Mutating a minibinder against an actinomycete nuclear transport factor 2 family protein

The target is a nuclear transport factor 2 family protein from Actinomycetes: MSHTDWFTPESPVLQAWKRAMDSMLSGDRVLASECFTQDALWYDTFVGTLRGSVAIAEHLGGMLGRDFDGSSIAVVSALADGDTGAVEWRQTIHTGDRSATVEGTTWVTLTDGRLSRLWDYIQPLKNRKP

The starting design is an 86-residue minibinder: PSKEEKRLLKLLKKTEKEYNKELAKYNKKVAKVYKKHPKPGDRKTPAFKKDMAAVDEEHGELLTKLQVEVKDLKTKLFMIDLFSDN

The predicted pose of the binder on its target:
């Protein structure tokens, strides 16, 4: 079962983003590698940049997937225009009896059927006060 | 910060230093390849591609490993903070 079965976008760029998130949530390095172009760039405002599908797959489908077992992602809104997409999401992460929520917006670019650029603007929900 | 956070911060600093050192070596060798092939049209030649592939083969695996380790460490620190009571 896909971890994102509730999100069924028709746009190819959003479908590619969905596959990348499924690879993270399942810890699937092979799927993760297939989601990105060879020279893809993944930027995260907190932790910085990974370059290349090999590095991205090791991080996304390996460590993140194993450490995020039991996590869920909810899509708040999503837009696509051609090969460019944006997704506003919330991720709930569980560790034992504790949980925490991260929210973010991801900009993605599709090239030759795979993600070539993934820009994450993320923040922990608990660190934001009204 | 917790004892574990202090350990991860120390490891992150060490790993970032290793990454930057290897990146500097890589960039220096790339610069030498460009100097050997000074014309923009030279960059399409098999000789240039062979020289660049040799640099990538020498440094690529370690650079990939180190950049992933840096991001993994930063992610772990983010996760610890995310679950902190503060």
């Amino acid at each position: 079962m896909s971890h994102t079965d509730w999100f069924t976008p028709e746009s190819p760029v959003l479908q590619a983003w969905k596959r990348a998130m499924d690879s993270m949530l399942s810890g699937d390095r092979v799927l993760a590698s297939e989601c990105f172009t060879q020279d893809a760039l993944w930027y995260d405002t907190f932790v910085g940049t990974l370059r290349g599908s090999v590095a991205i797959a090791e991080h996304l489908g390996g460590m993140l997937g194993r450490d995020f077992d039991g996590s869920s992602i909810a899509v708040v809104s999503a837009l696509a225009d051609g090969d460019t997409g944006a997704v506003e999401w919330r991720q709930t992460i569980h560790t034992g009896d504790r949980s925490a929520t991260v929210e973010g917006t991801t900009w993605v670019t599709l090239t030759d059927g795979r993600l070539s650029r993934l820009w994450d603007y993320i923040q922990p929900l608990k660190n934001r006060k009204p | 910060p917790s004892k574990e956070e202090k350990r991860l911060l120390k490891l992150l600093k060490k790993t970032e230093k290793e990454y930057n050192k290897e990146l500097a070596k890589y960039n220096k060798k790339v610069a030498k390849v460009y100097k050997k092939h000074p014309k923009p049209g030279d960059r399409k030649t098999p000789a240039f591609k062979k020289d660049m592939a040799a640099v990538d083969e020498e440094h690529g695996e370690l650079l990939t490993k180190l950049q992933v380790e840096v991001k993994d460490l930063k992610t772990k620190l983010f996760m610890i903070d995310l679950f902190s009571d503060n």

The binder lies against the target along its third helix. Binder Gln67, Val68 and Lys71 sit around target Val47, Leu50, Ala55 and His59, while binder Asp72, Thr75 and Lys76 meet target Met63. Further along, binder Phe78, Met79, Leu82 and Phe83 cover a largely hydrophobic surface that includes target Phe46, Ile93, Val102 and Pro124, and the binder's tail hydrogen-bonds to target Lys126. All structures and binding outcomes here are computer predictions, not measurements. Each trial mutates the parent sequence, the best design so far, and is compared with it.

Trial 1. Lys74Val with Leu82Phe gives a large predicted loss. In the parent, Lys74 rests against target Val47, and Leu82 fits among target Ala100, Val102 and Pro124. The variant cannot be placed reliably, so crowding by the new ring is only one possible cause.

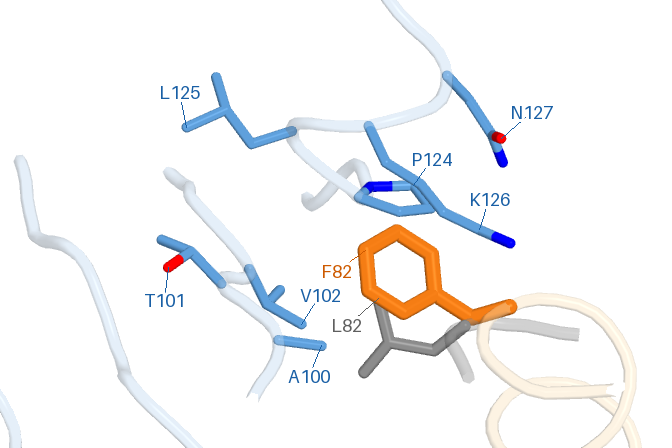
Leu82Phe overlaid on the parent's pose near target Ala100, Val102 and Pro124, with the old side chain gray, the new one orange and target residues blue. These views use one predicted model apiece and draw its polar contacts as dashes; the text goes by what most predictions agree on, which may be fewer bonds.

Trial 2. With Val68Phe and Phe83Val, predicted binding is far weaker. Val68 normally touches target Ala55 and Glu58, and Phe83 spans target Ile93, Thr95 and Arg98 through Ala100. No dependable pose emerges; added bulk at 68 or lost coverage at 83 could be responsible.

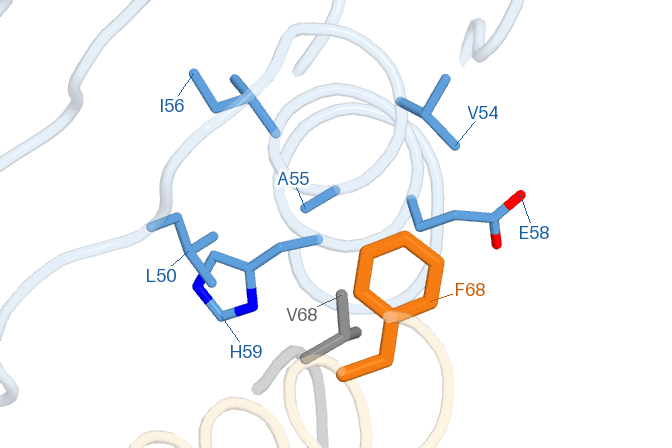
Val68Phe overlaid on the parent's pose near target Ala55, Glu58 and His59.

Trial 3. Gln67Glu with Asp85Gln is predicted to bind worse. Gln67 lies against target Leu50 and Ala55 and hydrogen-bonds to the backbone of target Arg51, whereas Asp85 has no stable partner. Glutamate lacks the amide's hydrogen-bond donor, which may matter, though the variant's placement is uncertain.

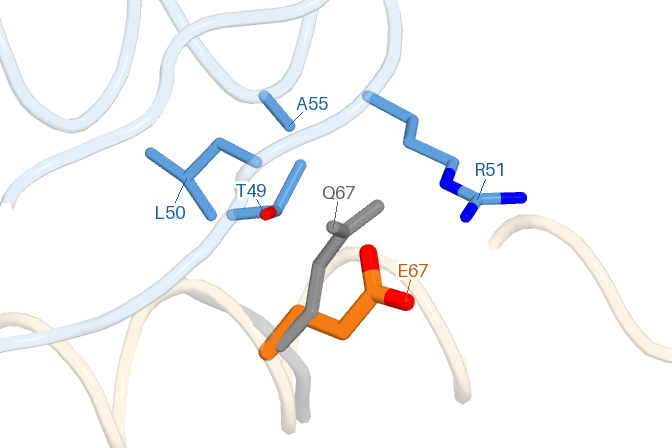
Gln67Glu beside target Thr49, Leu50, Arg51 and Ala55.

Trial 4. Gln67Phe lowers predicted affinity sharply. The model finds no convincing pose. A phenyl ring cannot replace the hydrogen bond to the target Arg51 backbone, and it may be too bulky beside target Leu50.

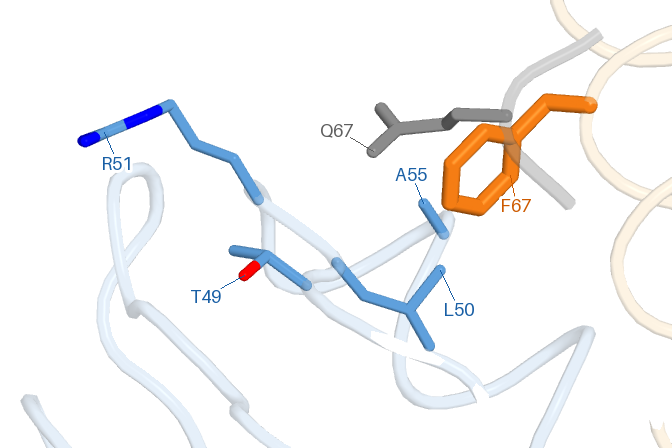
Gln67Phe beside target Leu50, Arg51 and Ala55.

Trial 5. Under Thr75Leu and Asp85Ser, the modelled interface deteriorates. Thr75 sits against target Met63, and leucine adds bulk there while removing a hydroxyl. With two mutations and no trustworthy pose, the cause stays open.

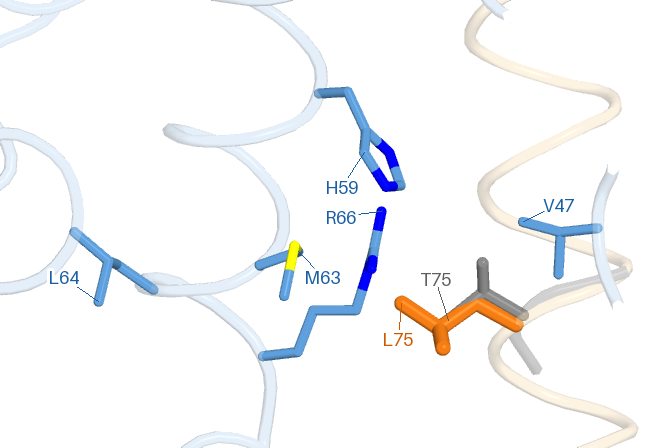
Thr75Leu near target Val47, His59 and Met63.

Trial 6. Lys71Leu with Asp72Asn leaves predicted binding about the same. Leu71 still touches target Val47 and Leu50 but gives up target His59 and the hydrogen bond to the target Gly48 backbone, and binder Gln67 leaves target Ala55. Asn72 keeps the hydrogen bond to target His59 and the contact with target Met63. Neither charge appears essential, and the parent stays.

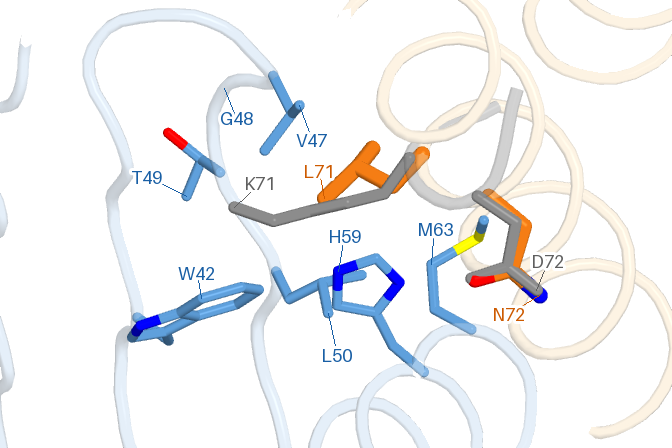
Lys71Leu and Asp72Asn near target Val47, Leu50, His59 and Met63.

Trial 7. Gln67Ile brings a predicted loss. The variant has no reliable placement. Like phenylalanine, isoleucine offers the target Arg51 backbone no polar partner, suggesting that hydrophobic contact with target Leu50 is not enough.

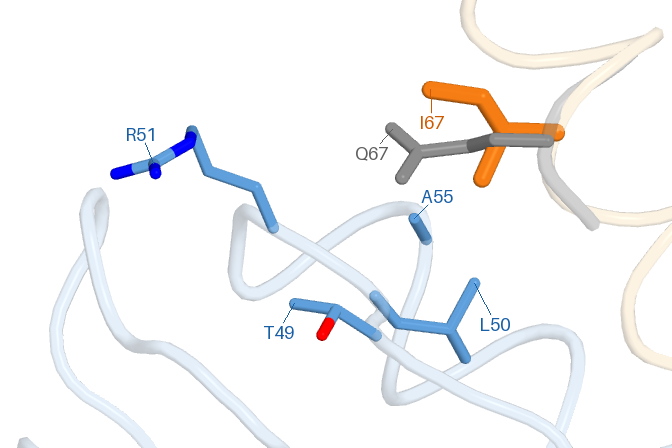
Gln67Ile overlaid on the parent's pose near target Leu50, Arg51 and Ala55.

Trial 8. For Gln67Met with Ser84Asp, predicted affinity is lower. Methionine has roughly glutamine's reach without its amide, and aspartate replaces a serine that hydrogen-bonds to target Lys126. The pose is again uncertain, and the two effects cannot be separated.

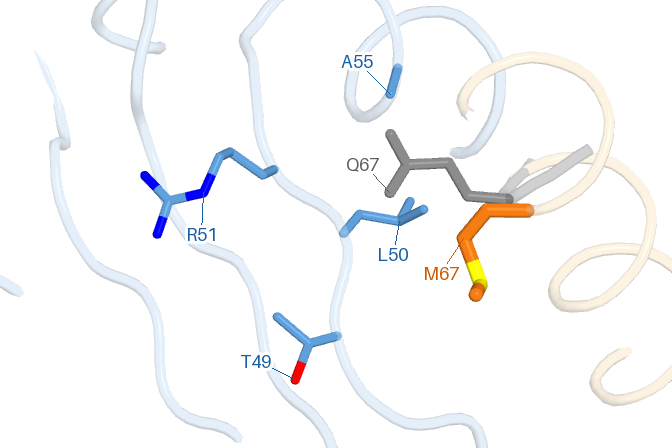
Gln67Met beside target Thr49, Leu50 and Arg51.

Trial 9. Lys71Ala with Met79Ile gives a large predicted gain. Ala71 touches target Leu50 and His59, giving up target Val47 and the Gly48 hydrogen bond, while binder Lys74 gains a hydrogen bond to the target Val47 backbone. Ile79 only grazes target Phe68 and Ile93, which methionine contacted fully. A small residue at 71 may let the helix settle better, but neither mutation is tested alone. Both enter the parent sequence.

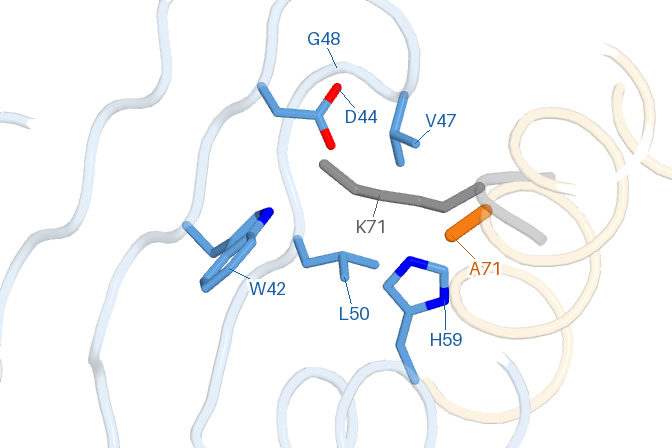
Lys71Ala near target Val47, Gly48, Leu50 and His59.

Trial 10. Val30Ala makes no appreciable predicted difference. This position in the binder's first helix has no lasting target contact with either side chain, and the mutation is not kept.

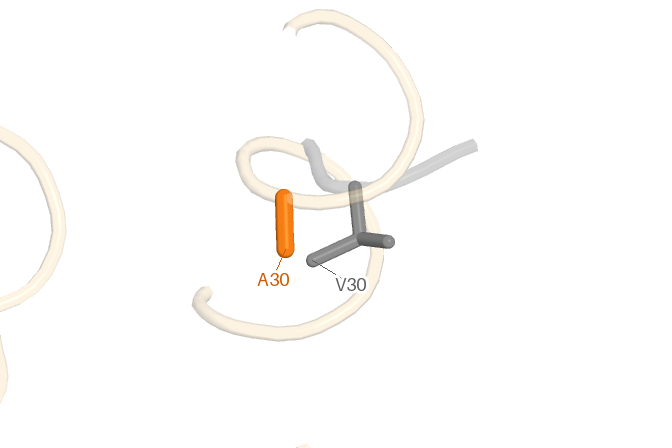
Val30Ala, with no target residue close enough to draw.

Trial 11. Val68Phe with Asp85Gln is predicted to bind much worse. Phe68 keeps target Glu58 but loses Ala55, and residue 85 trades a faint touch on target Arg98 for contact with target Lys126. Binder Phe78 leaves target Pro124, and binder Ser84 loses its backbone hydrogen bond to target Lys126. Val68Phe also features in trial 2, so the ring may be displacing the helix, though it is never isolated.

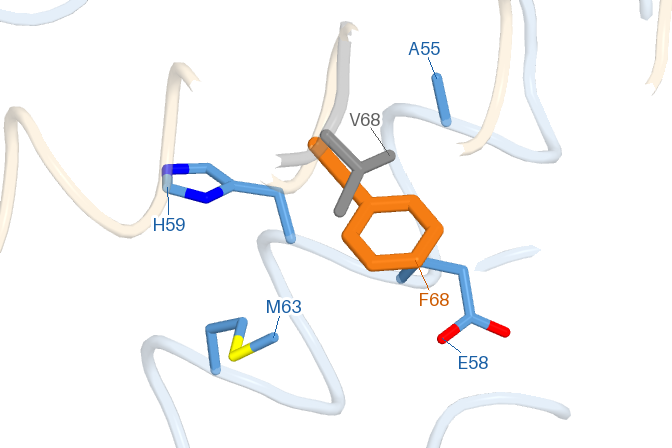
Val68Phe near target Ala55, Glu58 and His59.

Trial 12. Phe83Gln weakens predicted binding. Glutamine keeps the contacts with target Arg98 through Ala100 and hydrogen-bonds to target Thr95, but no longer reaches target Ile93. The backbones of binder Leu82 and Ser84 also let go of target Lys126. The aromatic ring seems to anchor the helix end better than the new polar contact does.

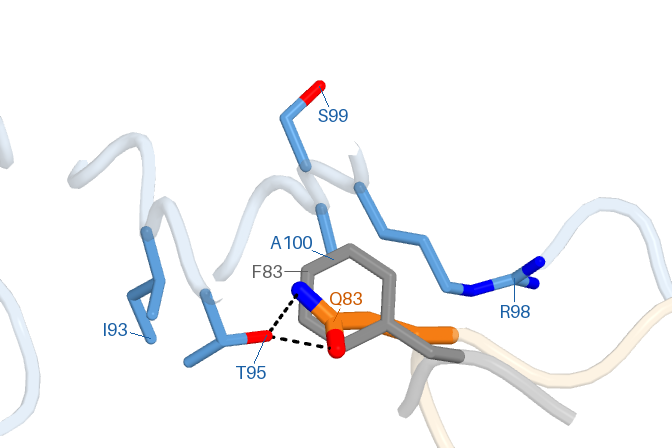
Phe83Gln among target Ile93, Thr95, Arg98, Ser99 and Ala100.

Trial 13. With Gln67Asn, the modelled interface improves. The shorter side chain stays against target Leu50 and hydrogen-bonds to the backbone of target Thr49 as well as Arg51. Binder Phe78 gains target Ile122, although binder Lys74 loses its hydrogen bond to target Val47. An amide held closer to the helix apparently suits this stretch of target backbone. Asn67 joins the parent sequence.

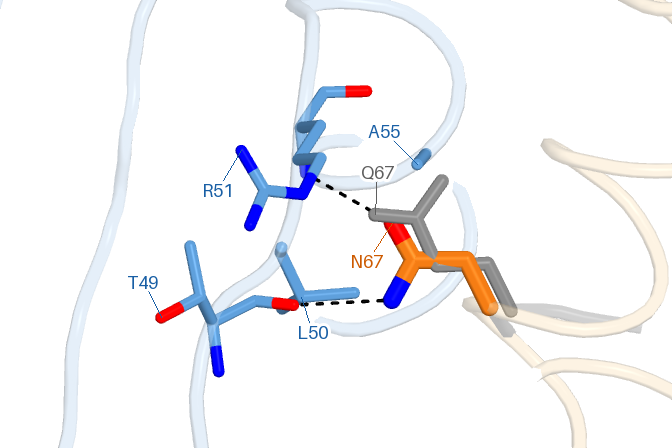
Gln67Asn beside target Thr49, Leu50 and Arg51.

Trial 14. Tyr19Arg with Lys76Leu produces a predicted loss. Tyr19, in the first helix, brushes target Arg51, whereas Arg19 makes no stable contact. Leu76 leaves target Met63 and only skims target Asp67. Binder Asn67 also loses its hold on target Thr49, Leu50 and Arg51, which may explain the decline, though either mutation could be the trigger.

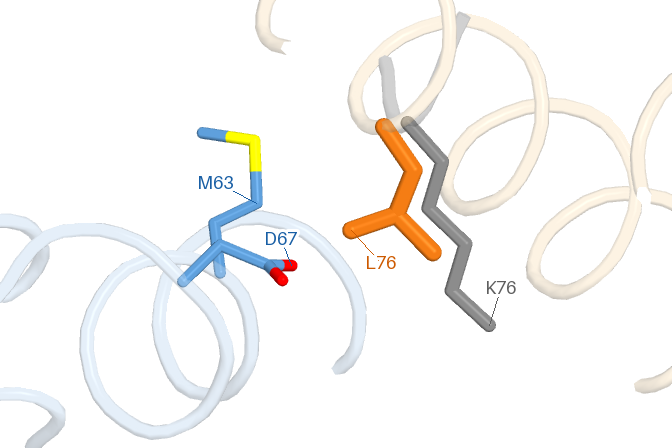
Lys76Leu near target Met63 and Asp67.

Trial 15. After Lys3Pro, predicted affinity is essentially unchanged. Neither residue engages the target, and the start of a helix often tolerates proline. The parent keeps Lys3.

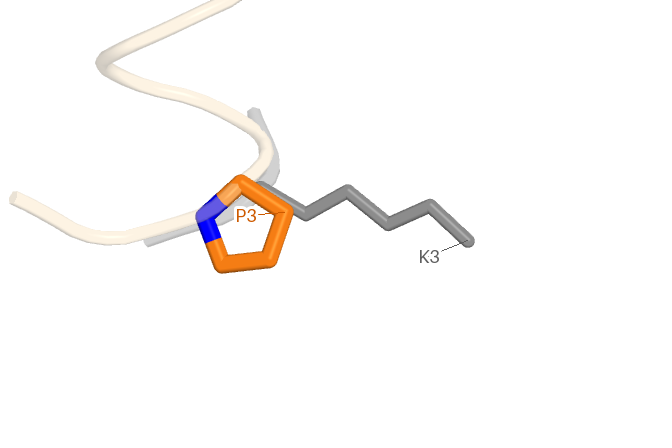
Lys3Pro, with no target residue within drawing range.

Trial 16. Phe78Ile is predicted to bind worse. Phenylalanine reaches target Phe46, Val102, Ile122 and Pro124, while isoleucine retains only Phe46. The backbone hydrogen bonds from binder Leu82 and Ser84 to target Lys126 disappear too. This hydrophobic patch seems to need the ring's size as well as its nonpolar character.

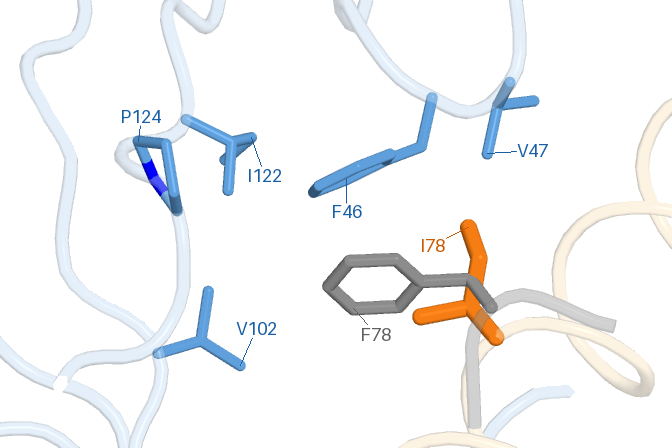
Phe78Ile among target Phe46, Val102, Ile122 and Pro124.

Trial 17. Leu23Lys with Ile79Met yields neither a predicted gain nor a loss. Met79 restores contact with target Phe68 and Ile93, while Lys23 puts a positive charge near target Arg51, where leucine made no contact. The effects may cancel, or both may be minor; the latter would point to Ala71 as the main contributor in trial 9. The parent is retained.

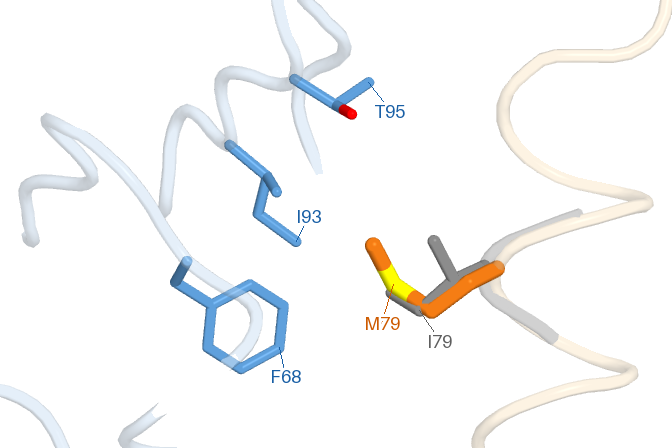
Ile79Met near target Phe68, Ile93 and Thr95.

Trial 18. Asp72Pro makes predicted binding far weaker. Asp72 hydrogen-bonds to target His59 and touches target Met63, and the variant has no credible pose. Unlike the asparagine of trial 6, proline cannot make that side-chain bond, and it probably distorts the binding helix.

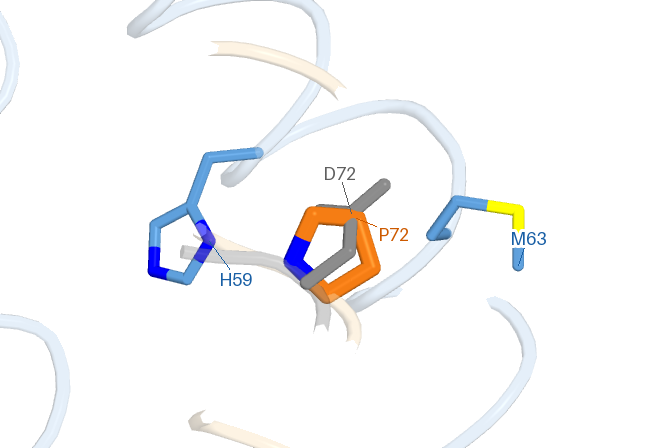
Asp72Pro beside target His59 and Met63.

Trial 19. With Asn67Gln and Lys74Phe, the modelled interface deteriorates greatly. Gln67 keeps target Leu50 and Arg51 but loses the hydrogen bond to the Thr49 backbone. Phe74 adds target Phe46 to its contact with Val47, yet binder Thr75 loses a hydrogen bond to target His59 and binder Phe78 leaves target Ile122. The decline exceeds the gain in trial 13, suggesting that Phe74 adds to the cost of reverting position 67.

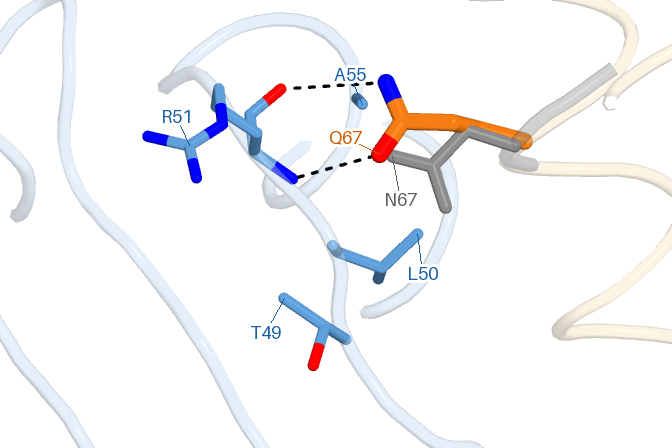
Asn67Gln beside target Thr49, Leu50 and Arg51.

The best design comes from trial 13. It carries Gln67Asn, Lys71Ala and Met79Ile, has a confidently modelled interface, and is predicted to bind far better than the starting design: PSKEEKRLLKLLKKTEKEYNKELAKYNKKVAKVYKKHPKPGDRKTPAFKKDMAAVDEEHGELLTKLNVEVADLKTKLFIIDLFSDN

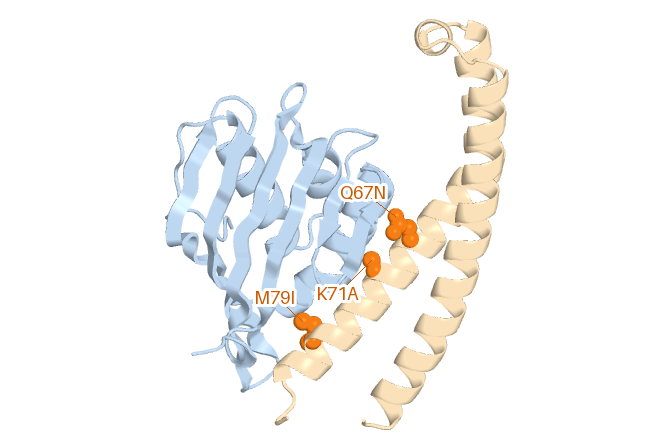
The final complex, with the target pale blue, the binder pale orange and the side chains that differ from the start as orange spheres.

Against this target, the predictions favor an unbroken helix with compact side chains early in the interface and large hydrophobic ones near its end. Binder position 67 does best with a short amide that hydrogen-bonds to the backbone of target Thr49 and Arg51. Valine at 68 and alanine at 71 fit against target Ala55 and Leu50 respectively, although the gain with alanine comes paired with Ile79. Small polar residues at 72 and 75 hydrogen-bond to target His59 and, with binder Lys76, flank target Met63. Binder Phe78, Leu82 and Phe83 cover the hydrophobic surface around target Phe46, Ile93, Val102 and Pro124. Both phenylalanines appear to help hold the binder's tail against target Lys126, and binder Asp85 ends up in a salt bridge with target Arg98.

The predictions disfavor hydrophobic residues at 67, proline at 72, and the smaller or polar replacements tried for Phe78 and Phe83. New phenylalanines at 68, 74 and 82 also look unfavorable, though each is seen only alongside another mutation. Positions 3 and 30, away from the target, make little predicted difference.